A nanobody against a probable molybdenum cofactor guanylyltransferase

The nanobody covers a patch of this Virgibacillus protein made of one face of a helix, the edge of a neighbouring strand and the loops around them. The patch offers aromatic and other nonpolar side chains, exposed backbone and scattered charges.

Target sequence: MDTCGVILSGGKSRRMGTNKSLLKIGNQTVINRIFFELMKVTNCLSIVTHQPQLYNDLPARFVTDRYQESGPLAGIEAALYYNKADVFIITACDMPFIQYPILQYMIDNLEDYDGVVPVYQTYMHPLAAVYKKSVLEEVQKQLDKGERKVTGFFEEMNIRFIHDFHGFPRDQVERHFFNMNTPEQYEHAKTMRLV

Starting nanobody sequence: EVQLVESGGGLVQPGGSLRLSCAASGYTFSSSVHGWYRQAPGKGREFVAAISSSGSTDYADSVKGRFTISRDNSKNTVYLQMNSLRAEDTAVYYCAAYISSDDGEAYWGQGTQVTVSS

A model of the two together, with the target as the first chain:
């Protein structure tokens, strides 16, 4: 199966009063960290953005939402619509420390499901998940109805929820699922940047 | 036309060293991201090392401390210095380049064989 790694560059970054994707942790921006990690598990890379000029240093295919002001679900739609891969790894800049072994683990668990969504400490992470291109039509139906919830298409699709990450070092799992949406979390991220 | 040509593979004893080179042409080398990958017989291709356009590097855990990726923009060449080689490092090694393109796909070299024989 052809796999495309996707970075949703927008979304909740505005809560921090700045473009979260361009914040630096160590010597790399958030989006560069995610790009570098995705290249370890896929040879096709795409960034969903309205401002591709901000990311001229990243050799990815840039695509833009087709559904105006419709949140991250529209970003997923654009990624699946424009790219020809069979399988899509969706990531977002609020999780700067995604880990490629965990991404590969989710890909390996895709099987005949339409997607794999991790559940960690009771939280679902649909923007750090794997979806087949087969979900595109239902995503479009939900967007046409005005649905904005990322999970809005799950009822109509065969989504596998993965709860078990005990096969990985605990600190690796904690880094993967670390969420950065506030300045305080950004300060914490700067202390976590090892590896 | 984008071209990546690996060289420097060969037969080496455990504990030995090899230096792989990847000569690149047909694109703007200085702005691209490069990686080394390997594929052992009967296995999938796996990540070895990567280097960004700014020179930032990353490594698979299995090679950290033994392998060093580098780039020379004046020669349009990416290198992989492999030290303390082990039998499990035996594989075909591929150079990859991520270049700005309409489809987002990486470009691949033909590979060079590395054999570590005890």
């Amino acid at each position: 199966m052809d796999t495309c790694g996707v970075i949703l560059s927008g979304g909740k970054s505005r809560r921090m009063g700045t473009n979260k994707s361009l914040l630096k942790i160590g010597n790399q921006t958030v989006i560069n960290r995610i790009f570098f990690e995705l290249m370890k598990v896929t040879n096709c890379l795409s960034i969903v953005t309205h401002q591709p000029q901000l990311y001229n240093d990243l050799p990815a295919r840039f695509v833009t939402d087709r559904y105006q002001e419709s949140g991250p679900l529209a970003g997923i739609e654009a990624a699946l619509y424009y790219n020809k891969a069979d399988v899509f790894i969706i990531t977002a800049c609020d999780m700067p420390f995604i880990q490629y072994p965990i991404l590969q683990y989710m890909i390996d668990n895709l099987e005949d499901y339409d997607g794999v969504v991790p559940v960690y400490q009771t939280y679902m992470h649909p923007l750090a998940a794997v979806y087949k291109k087969s979900v595109l039509e239902e995503v479009q139906k939900q967007l046409d109805k005005g649905e904005r919830k990322v999970t809005g298409f799950f009822e109509e699709m065969n989504i596998r929820f993965i709860h078990d990450f005990h096969g990985f070092p605990r600190d690796q799992v904690e880094r993967h699922f670390f969420n950065m949406n506030t300045p305080e979390q950004y300060e914490h991220a700067k202390t976590m940047r090892l590896v | 036309e984008v071209q990546l040509v690996e060289s420097g593979g060969g037969l080496v004893q455990p504990g030995g060293s090899l230096r792989l080179s990847c000569a690149a042409s047909g694109y703007t080398f200085s702005s691209s991201v490069h990686g080394w990958y390997r594929q052992a017989p009967g296995k999938g291709r796996e990540f070895v090392a990567a280097i960004s356009s700014s020179g930032s590097t990353d490594y698979a855990d299995s090679v950290k401390g033994r392998f060093t990726i580098s780039r020379d923009n004046s020669k349009n060449t990416v290198y992989l210095q492999m030290n303390s080689l082990r039998a499990e490092d035996t594989a075909v090694y591929y150079c990859a380049a991520y270049i700005s393109s309409d489809d987002g796909e990486a470009y691949w070299g033909q590979g060079t064989q590395v054999t570590v024989s005890s």

Residues are numbered sequentially along each chain, not by an antibody numbering scheme. All structures and binding changes here come from computation, and none has been measured. Each mutant is compared with the parent, the best design up to that point, and every substitution is in the binder.

The first mutant changes tyrosine 98 to tryptophan in CDR3. The tyrosine lies against the target's Met39, Asn43, Leu45 and Pro59 and hydrogen-bonds to the backbone of Met39 and Thr42. The substitution is predicted to strengthen binding greatly, and this mutant becomes the parent. Tryptophan gives up the hydrogen bonds but keeps those neighbours and adds packing against Thr42 and Cys44, while the binder's Val33 loses touch with the target's Phe35. Filling this site with a broader ring seems to matter more than the hydroxyl does.

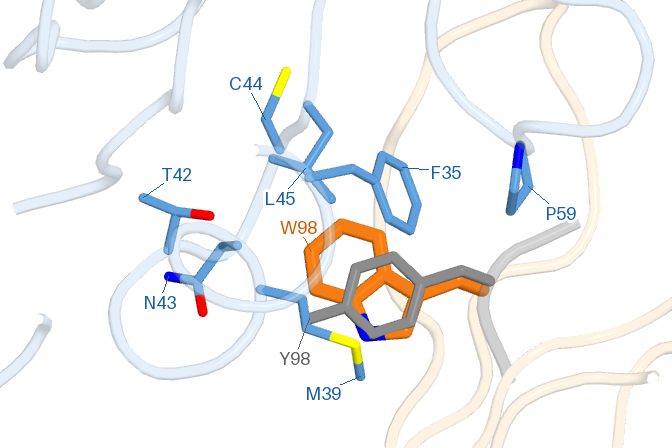
Tyrosine 98 (gray) to tryptophan (orange), with target residues including Met39, Thr42, Cys44 and Leu45 in blue. Only one of the repeated predictions is pictured each time, with dashes for its possible hydrogen bonds; only those that persist from model to model count as bonds in the text.

Next comes aspartate 102 to tyrosine, at a CDR3 position that only grazes the target's Arg61. Predicted binding is essentially unchanged. The tyrosine also just grazes Arg61, so its ring apparently finds nothing to rest on.

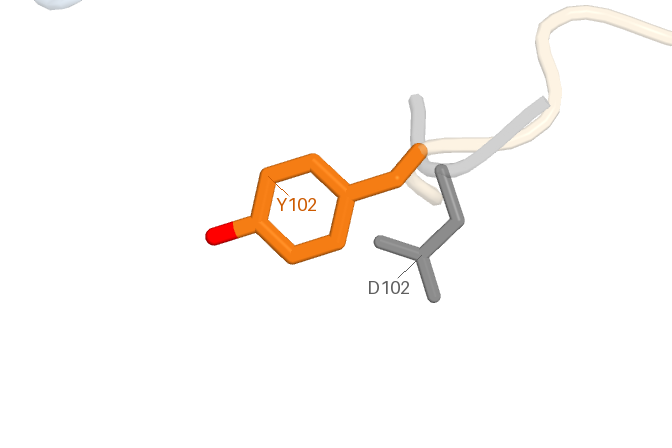
Aspartate 102 to tyrosine, with no target residue near enough to be drawn.

The same position is then changed from aspartate 102 to leucine. Again the model sees no real difference. Leucine makes no lasting contact with the target, and the two results suggest that the charge here contributes little.

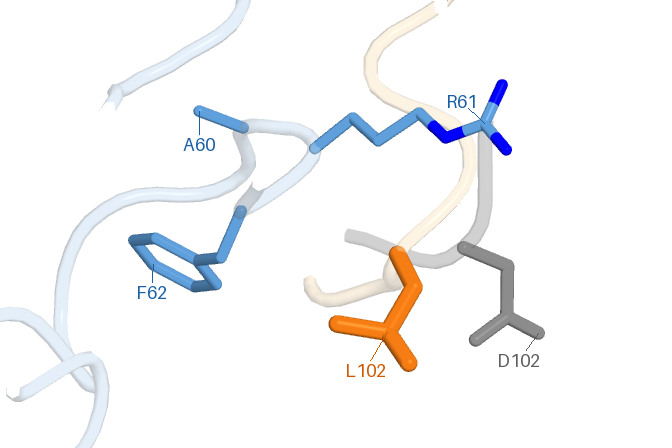
Aspartate 102 to leucine, with the target's Ala60, Arg61 and Phe62.

One mutant combines valine 33 to tyrosine in CDR1 with tryptophan 98 to tyrosine and serine 101 to asparagine. The valine touches the target's Phe36, Met39 and Pro59, the tryptophan fills the site between Met39 and Leu45, and the serine rests on Phe62. Together they leave predicted binding about the same. Tyr33 adds the target's Phe35 and a hydrogen bond to Asn32, Tyr98 loses Thr42 and Cys44, and Asn101 only skims Arg61. A gain at 33 may be cancelling a loss at 98.

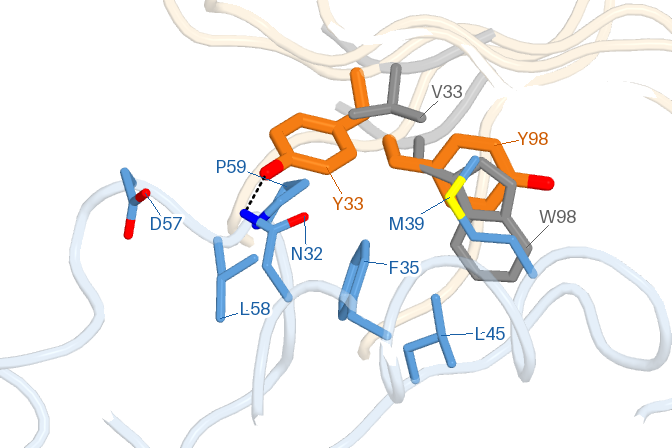
Tryptophan 98 to tyrosine and valine 33 to tyrosine, with the target's Asn32, Phe35, Met39, Leu45 and Pro59.

Another joins histidine 34 to methionine in CDR1 with alanine 50 to tryptophan and aspartate 58 to glutamine in CDR2. The histidine is at the fringe of the target's Met39, the alanine sits against it, and the aspartate forms a salt bridge with Lys40, close to the like-charged Glu37. This set is predicted to weaken binding severely. The model cannot place the nanobody reliably, so there are no new contacts to read. Crowding at 50 and loss of the salt bridge are plausible causes, but neither is tested alone.

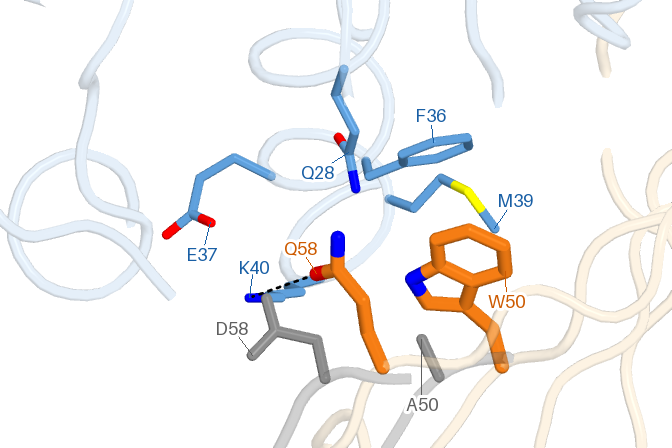
Aspartate 58 to glutamine and alanine 50 to tryptophan, with the target's Phe36, Glu37, Met39 and Lys40.

Serine 101 to threonine alters the CDR3 residue resting on the target's Phe62. No appreciable change in binding is predicted. Threonine loses that contact and merely brushes Ala60, so the contact is probably dispensable.

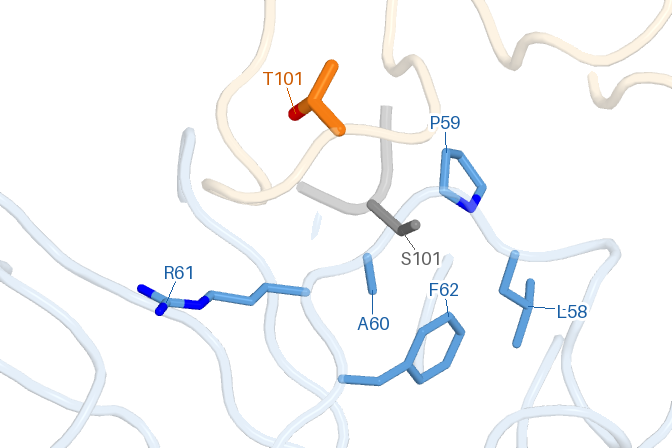
Serine 101 to threonine, with the target's Ala60, Arg61 and Phe62.

Aspartate 103 to glycine removes a side chain in marginal contact with the target's Cys44 and Arg61. Predicted binding holds steady. Glycine retains only a faint contact with Arg61, and the aspartate seems to have been doing little.

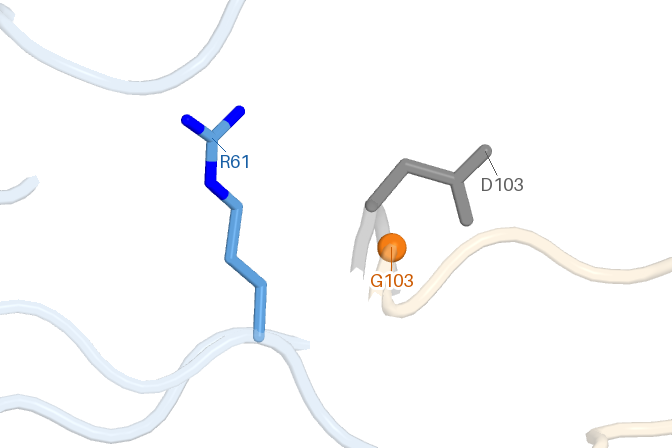
Aspartate 103 to glycine, with the target's Arg61.

Valine 33 to tyrosine now appears alone, replacing the small side chain beside the target's Phe36, Met39 and Pro59. It is predicted to strengthen binding and is carried forward. The ring keeps those neighbours and reaches Phe35, this time without a hydrogen bond to Asn32. Fuller coverage of the nonpolar helix face is the likely benefit, which supports the idea of cancelling effects in the earlier combination.

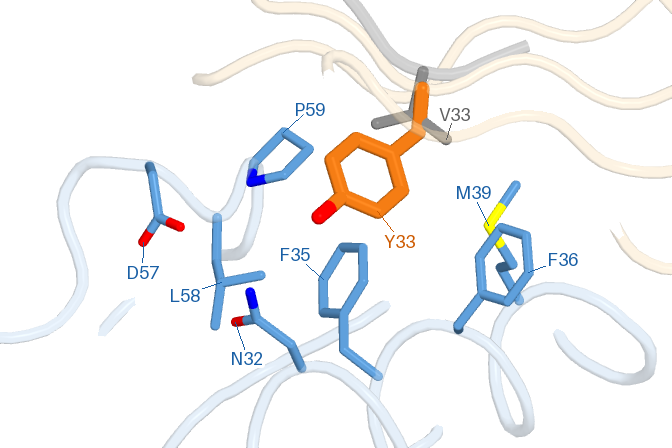
Valine 33 to tyrosine, with the target's Phe35, Phe36, Met39 and Pro59.

Isoleucine 51 to valine and serine 56 to arginine in CDR2 come with isoleucine 99 to leucine in CDR3. The old residues lie at the margins, near the target's Phe36, Gln28 and Phe36, and Pro59, respectively. The mutant is level with the parent in predicted binding. Arg56 settles against the target's Gln28, while the other two stay peripheral. An added contact at the rim may be too exposed to count for much.

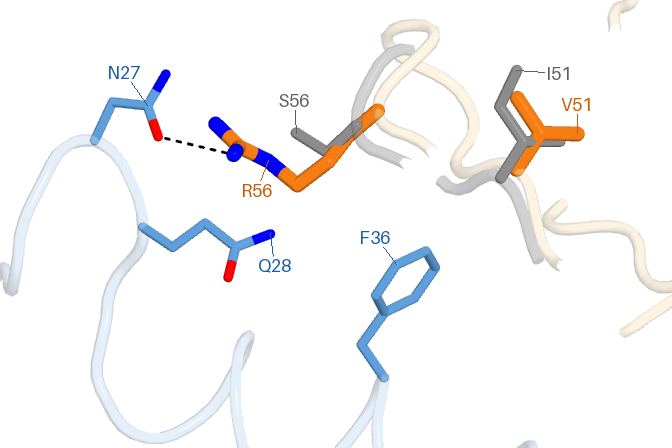
Serine 56 to arginine and isoleucine 51 to valine, with the target's Asn27, Gln28 and Phe36.

The next mutant carries serine 56 to phenylalanine, tryptophan 98 to methionine and aspartate 103 to tyrosine. The serine and aspartate touch the target only lightly, whereas the tryptophan spans its Met39, Thr42, Asn43, Cys44, Leu45 and Pro59. Binding is predicted to weaken sharply. Phe56 meets the target's Asn27 and Gln28 and Tyr103 stays marginal, but Met98 no longer reaches Thr42, Asn43 or Cys44. The underfilled site is the leading suspect, although the substitutions cannot be separated.

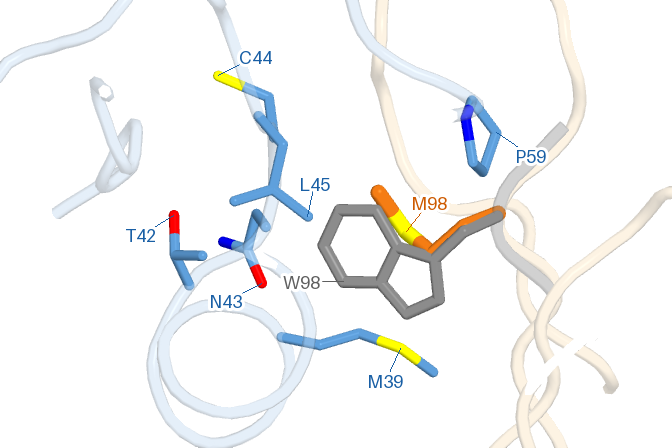
Tryptophan 98 to methionine, with the target's Met39, Thr42, Asn43, Cys44, Leu45 and Pro59.

Tryptophan 98 to leucine changes that same broadly contacting residue on its own. This too is predicted to weaken binding greatly. Like methionine, leucine holds only Met39, Leu45 and Pro59. The binder's framework residues Tyr37 and Phe47 also lose contact with the target's Lys40 and Tyr100, respectively, while Tyr33 and Ser56 pick up its Leu58 and Phe36. Being nonpolar is apparently not enough at 98, where a large, flat ring may help seat the whole nanobody.

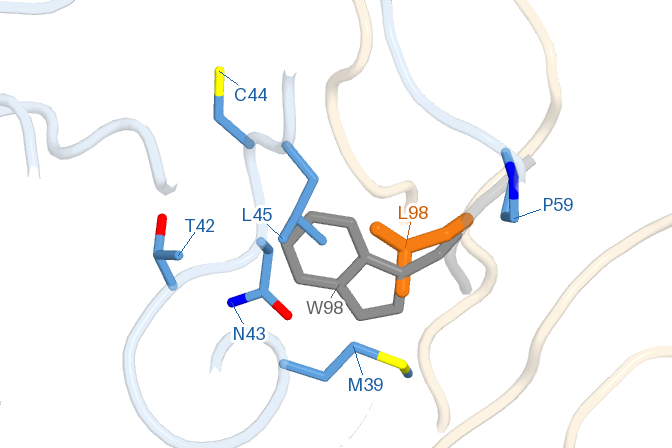
Tryptophan 98 to leucine, with the target's Met39, Thr42, Asn43, Cys44, Leu45 and Pro59.

Serine 56 to valine, serine 100 to phenylalanine and aspartate 103 to threonine are made together. All replace light contacts: Ser56 with the target's Gln28 and Phe36, Ser100 with Leu58 and Pro59, and Asp103 with Cys44, Arg61 and Asn83. The combination is predicted to strengthen binding and becomes the parent. Val56 leans on the target's Gln28, and Phe100 lies along the target's loop from Asn56 to Pro59, while Trp98 lets go of Pro59. Thr103 remains marginal. Added packing at the edges may explain the gain, but no single substitution can claim it.

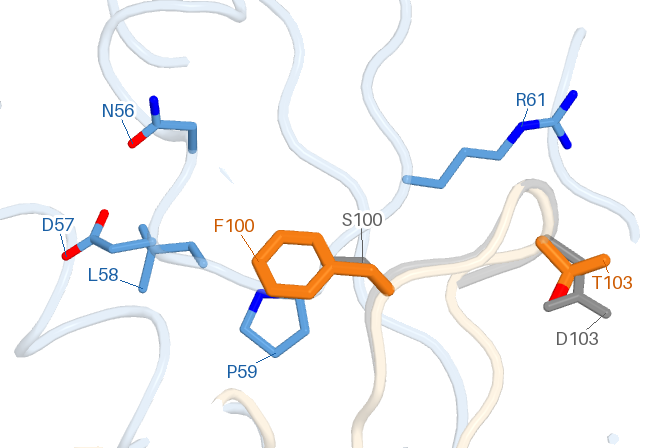
Serine 100 to phenylalanine and aspartate 103 to threonine, with the target's Asn56 to Pro59 and Arg61.

Valine 56 to threonine puts a hydroxyl on the side chain touching the target's Gln28. The prediction hardly moves. Threonine only skims Asn27, Gln28 and Phe36, so close packing here seems optional.

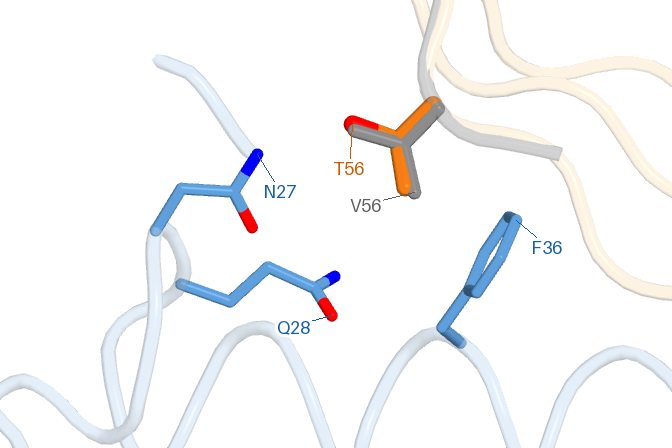
Valine 56 to threonine, with the target's Asn27, Gln28 and Phe36.

Glutamate 105 to aspartate shortens a CDR3 side chain at the fringe of the target's Asn43 and Cys44. Binding is predicted to stay as it is. Aspartate keeps the same charge and the same slight contacts, which probably explains the indifference.

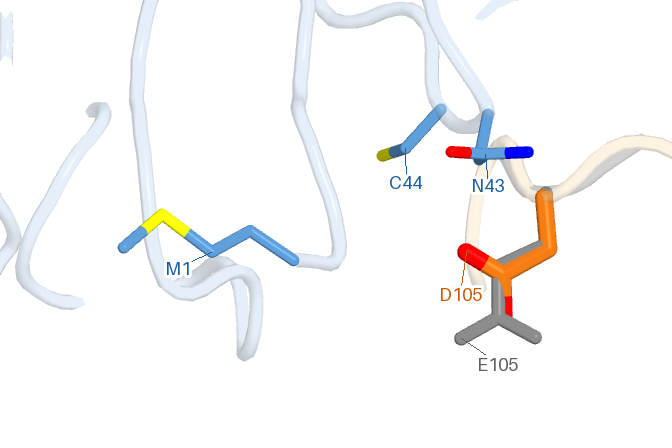
Glutamate 105 to aspartate, with the target's Met1, Asn43 and Cys44.

Isoleucine 51 to valine and valine 56 to threonine return alongside glycine 104 to phenylalanine. The first two residues lie near the target's Phe36 and on Gln28, and the CDR3 glycine makes a backbone-to-backbone hydrogen bond with Leu45. The mutant is predicted to weaken binding. Val51 and Thr56 make only slight contacts, and Phe104 meets the target's Ala60 and Arg61 but loses the bond to Leu45. A new hydrogen bond from the binder's Trp108 to the target's Asn43 does not compensate. Since the other two substitutions were tolerated before, suspicion falls on 104, where a side chain may disturb the backbone pairing.

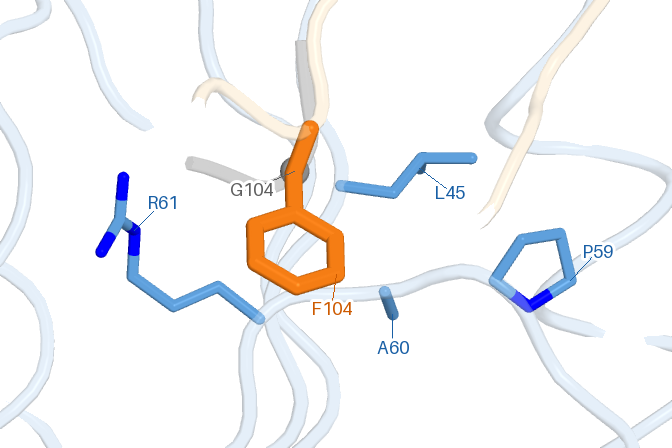
Glycine 104 to phenylalanine, with the target's Leu45, Pro59, Ala60 and Arg61.

Tyrosine 33 to tryptophan is combined with alanine 50 to valine and aspartate 102 to glutamate. The tyrosine covers the target's Phe35, Phe36, Met39 and Pro59, the alanine touches Phe36, and in this parent the aspartate has a backbone hydrogen bond to Arg61. Predicted binding is comparable to the parent's. Trp33 adds the target's Leu58 and a hydrogen bond to the Asp57 backbone, Val50 adds Met39, Val56 gains Phe36, and Glu102 keeps its bond. The contacts do not explain why these additions bring no gain.

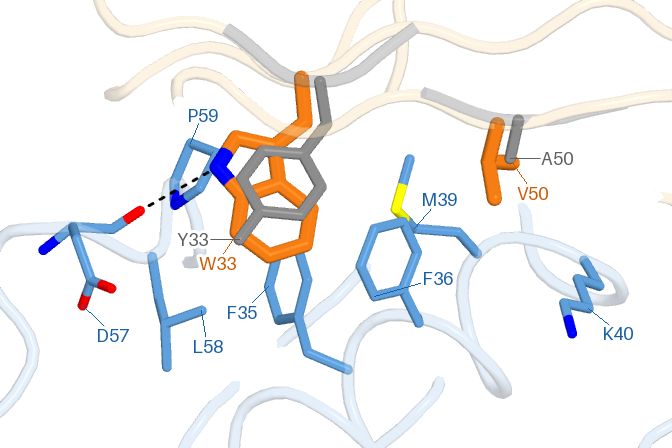
Tyrosine 33 to tryptophan and alanine 50 to valine, with the target's Phe35, Phe36, Met39, Asp57 and Leu58.

Another mutant makes tyrosine 33 to valine, phenylalanine 100 to tyrosine and glycine 104 to leucine. These residues meet the target's helix face, its Asn56 to Pro59 loop and its Leu45 backbone, respectively. A large loss of binding is predicted. Val33 misses the target's Phe36, the new tyrosine leaves the loop for Phe62, and Leu104 trades the backbone bond for contact with Arg61. Trp98 regains Pro59, but the binder's Tyr37, Phe47 and Asp58 lose packing against the target's Lys40, Tyr100 and Phe36, respectively. The damage fits earlier results at 33 and 104, though it cannot be apportioned.

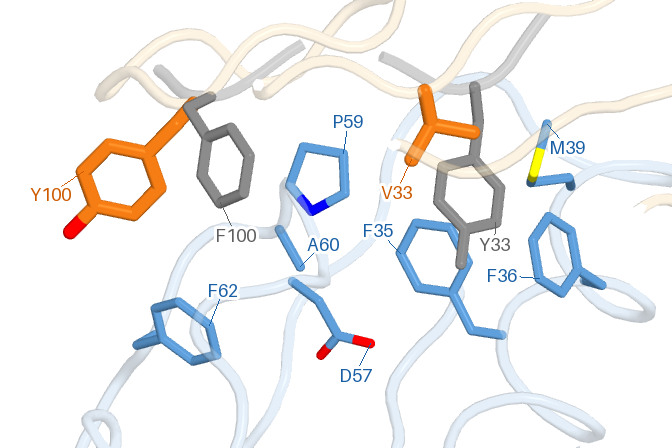
Tyrosine 33 to valine and phenylalanine 100 to tyrosine, with the target's Phe35, Phe36, Met39, Pro59 and Phe62.

Phenylalanine 100 to glutamate replaces the ring lying along the target's Asn56 to Pro59 with a charged side chain. Predicted binding is about the same. Glutamate only brushes Pro59, and Trp98 recovers its contact with that proline, perhaps in compensation. The phenylalanine thus looks less important than its contacts suggest.

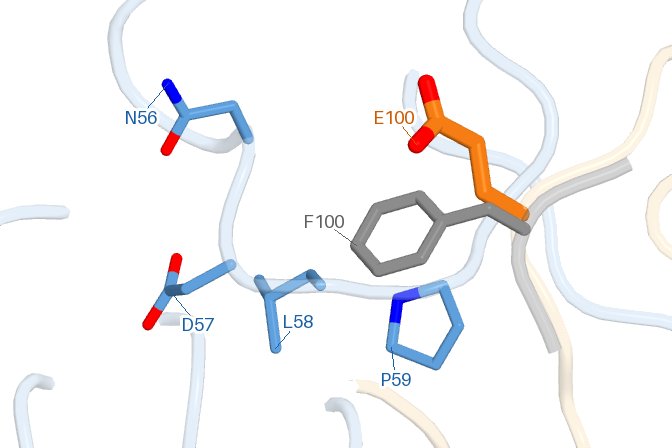
Phenylalanine 100 to glutamate, with the target's Asn56, Asp57, Leu58 and Pro59.

The best design is therefore the standing parent, which differs from the start by Tyr33, Val56, Trp98, Phe100 and Thr103. Its interface is modelled with confidence, and it is predicted to bind much more strongly than the starting nanobody.

Final sequence: EVQLVESGGGLVQPGGSLRLSCAASGYTFSSSYHGWYRQAPGKGREFVAAISSSGVTDYADSVKGRFTISRDNSKNTVYLQMNSLRAEDTAVYYCAAWIFSDTGEAYWGQGTQVTVSS

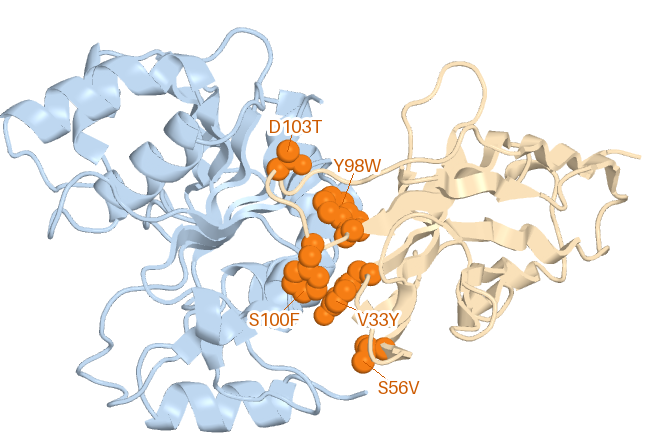
The final complex, with the target in pale blue, the binder in pale orange and the side chains that differ from the start as orange spheres.

Against this target, the predictions favor large aromatic side chains at two binder positions. Tryptophan at 98 fills the site lined by the target's Met39 and Thr42 to Leu45, and tyrosine at 33 covers Phe35, Phe36, Met39 and Pro59, with tryptophan there tolerated in combination. They also favor keeping glycine at 104, which, with the binder's Ala106, pairs backbone to backbone with the target's Leu45 and Asn43. On less direct evidence, position 50 is best kept small, and the binder's Asp58 left in its salt bridge with the target's Lys40. The binder's Tyr37 and Phe47 pack against that lysine as well.

Binder positions 56, 100 to 103 and 105 accept substitutions, although Val56, Phe100 and Thr103 help as a set. The things to avoid are a smaller side chain at 98, valine at 33, bulk at 104, and assuming that every added contact will strengthen predicted binding.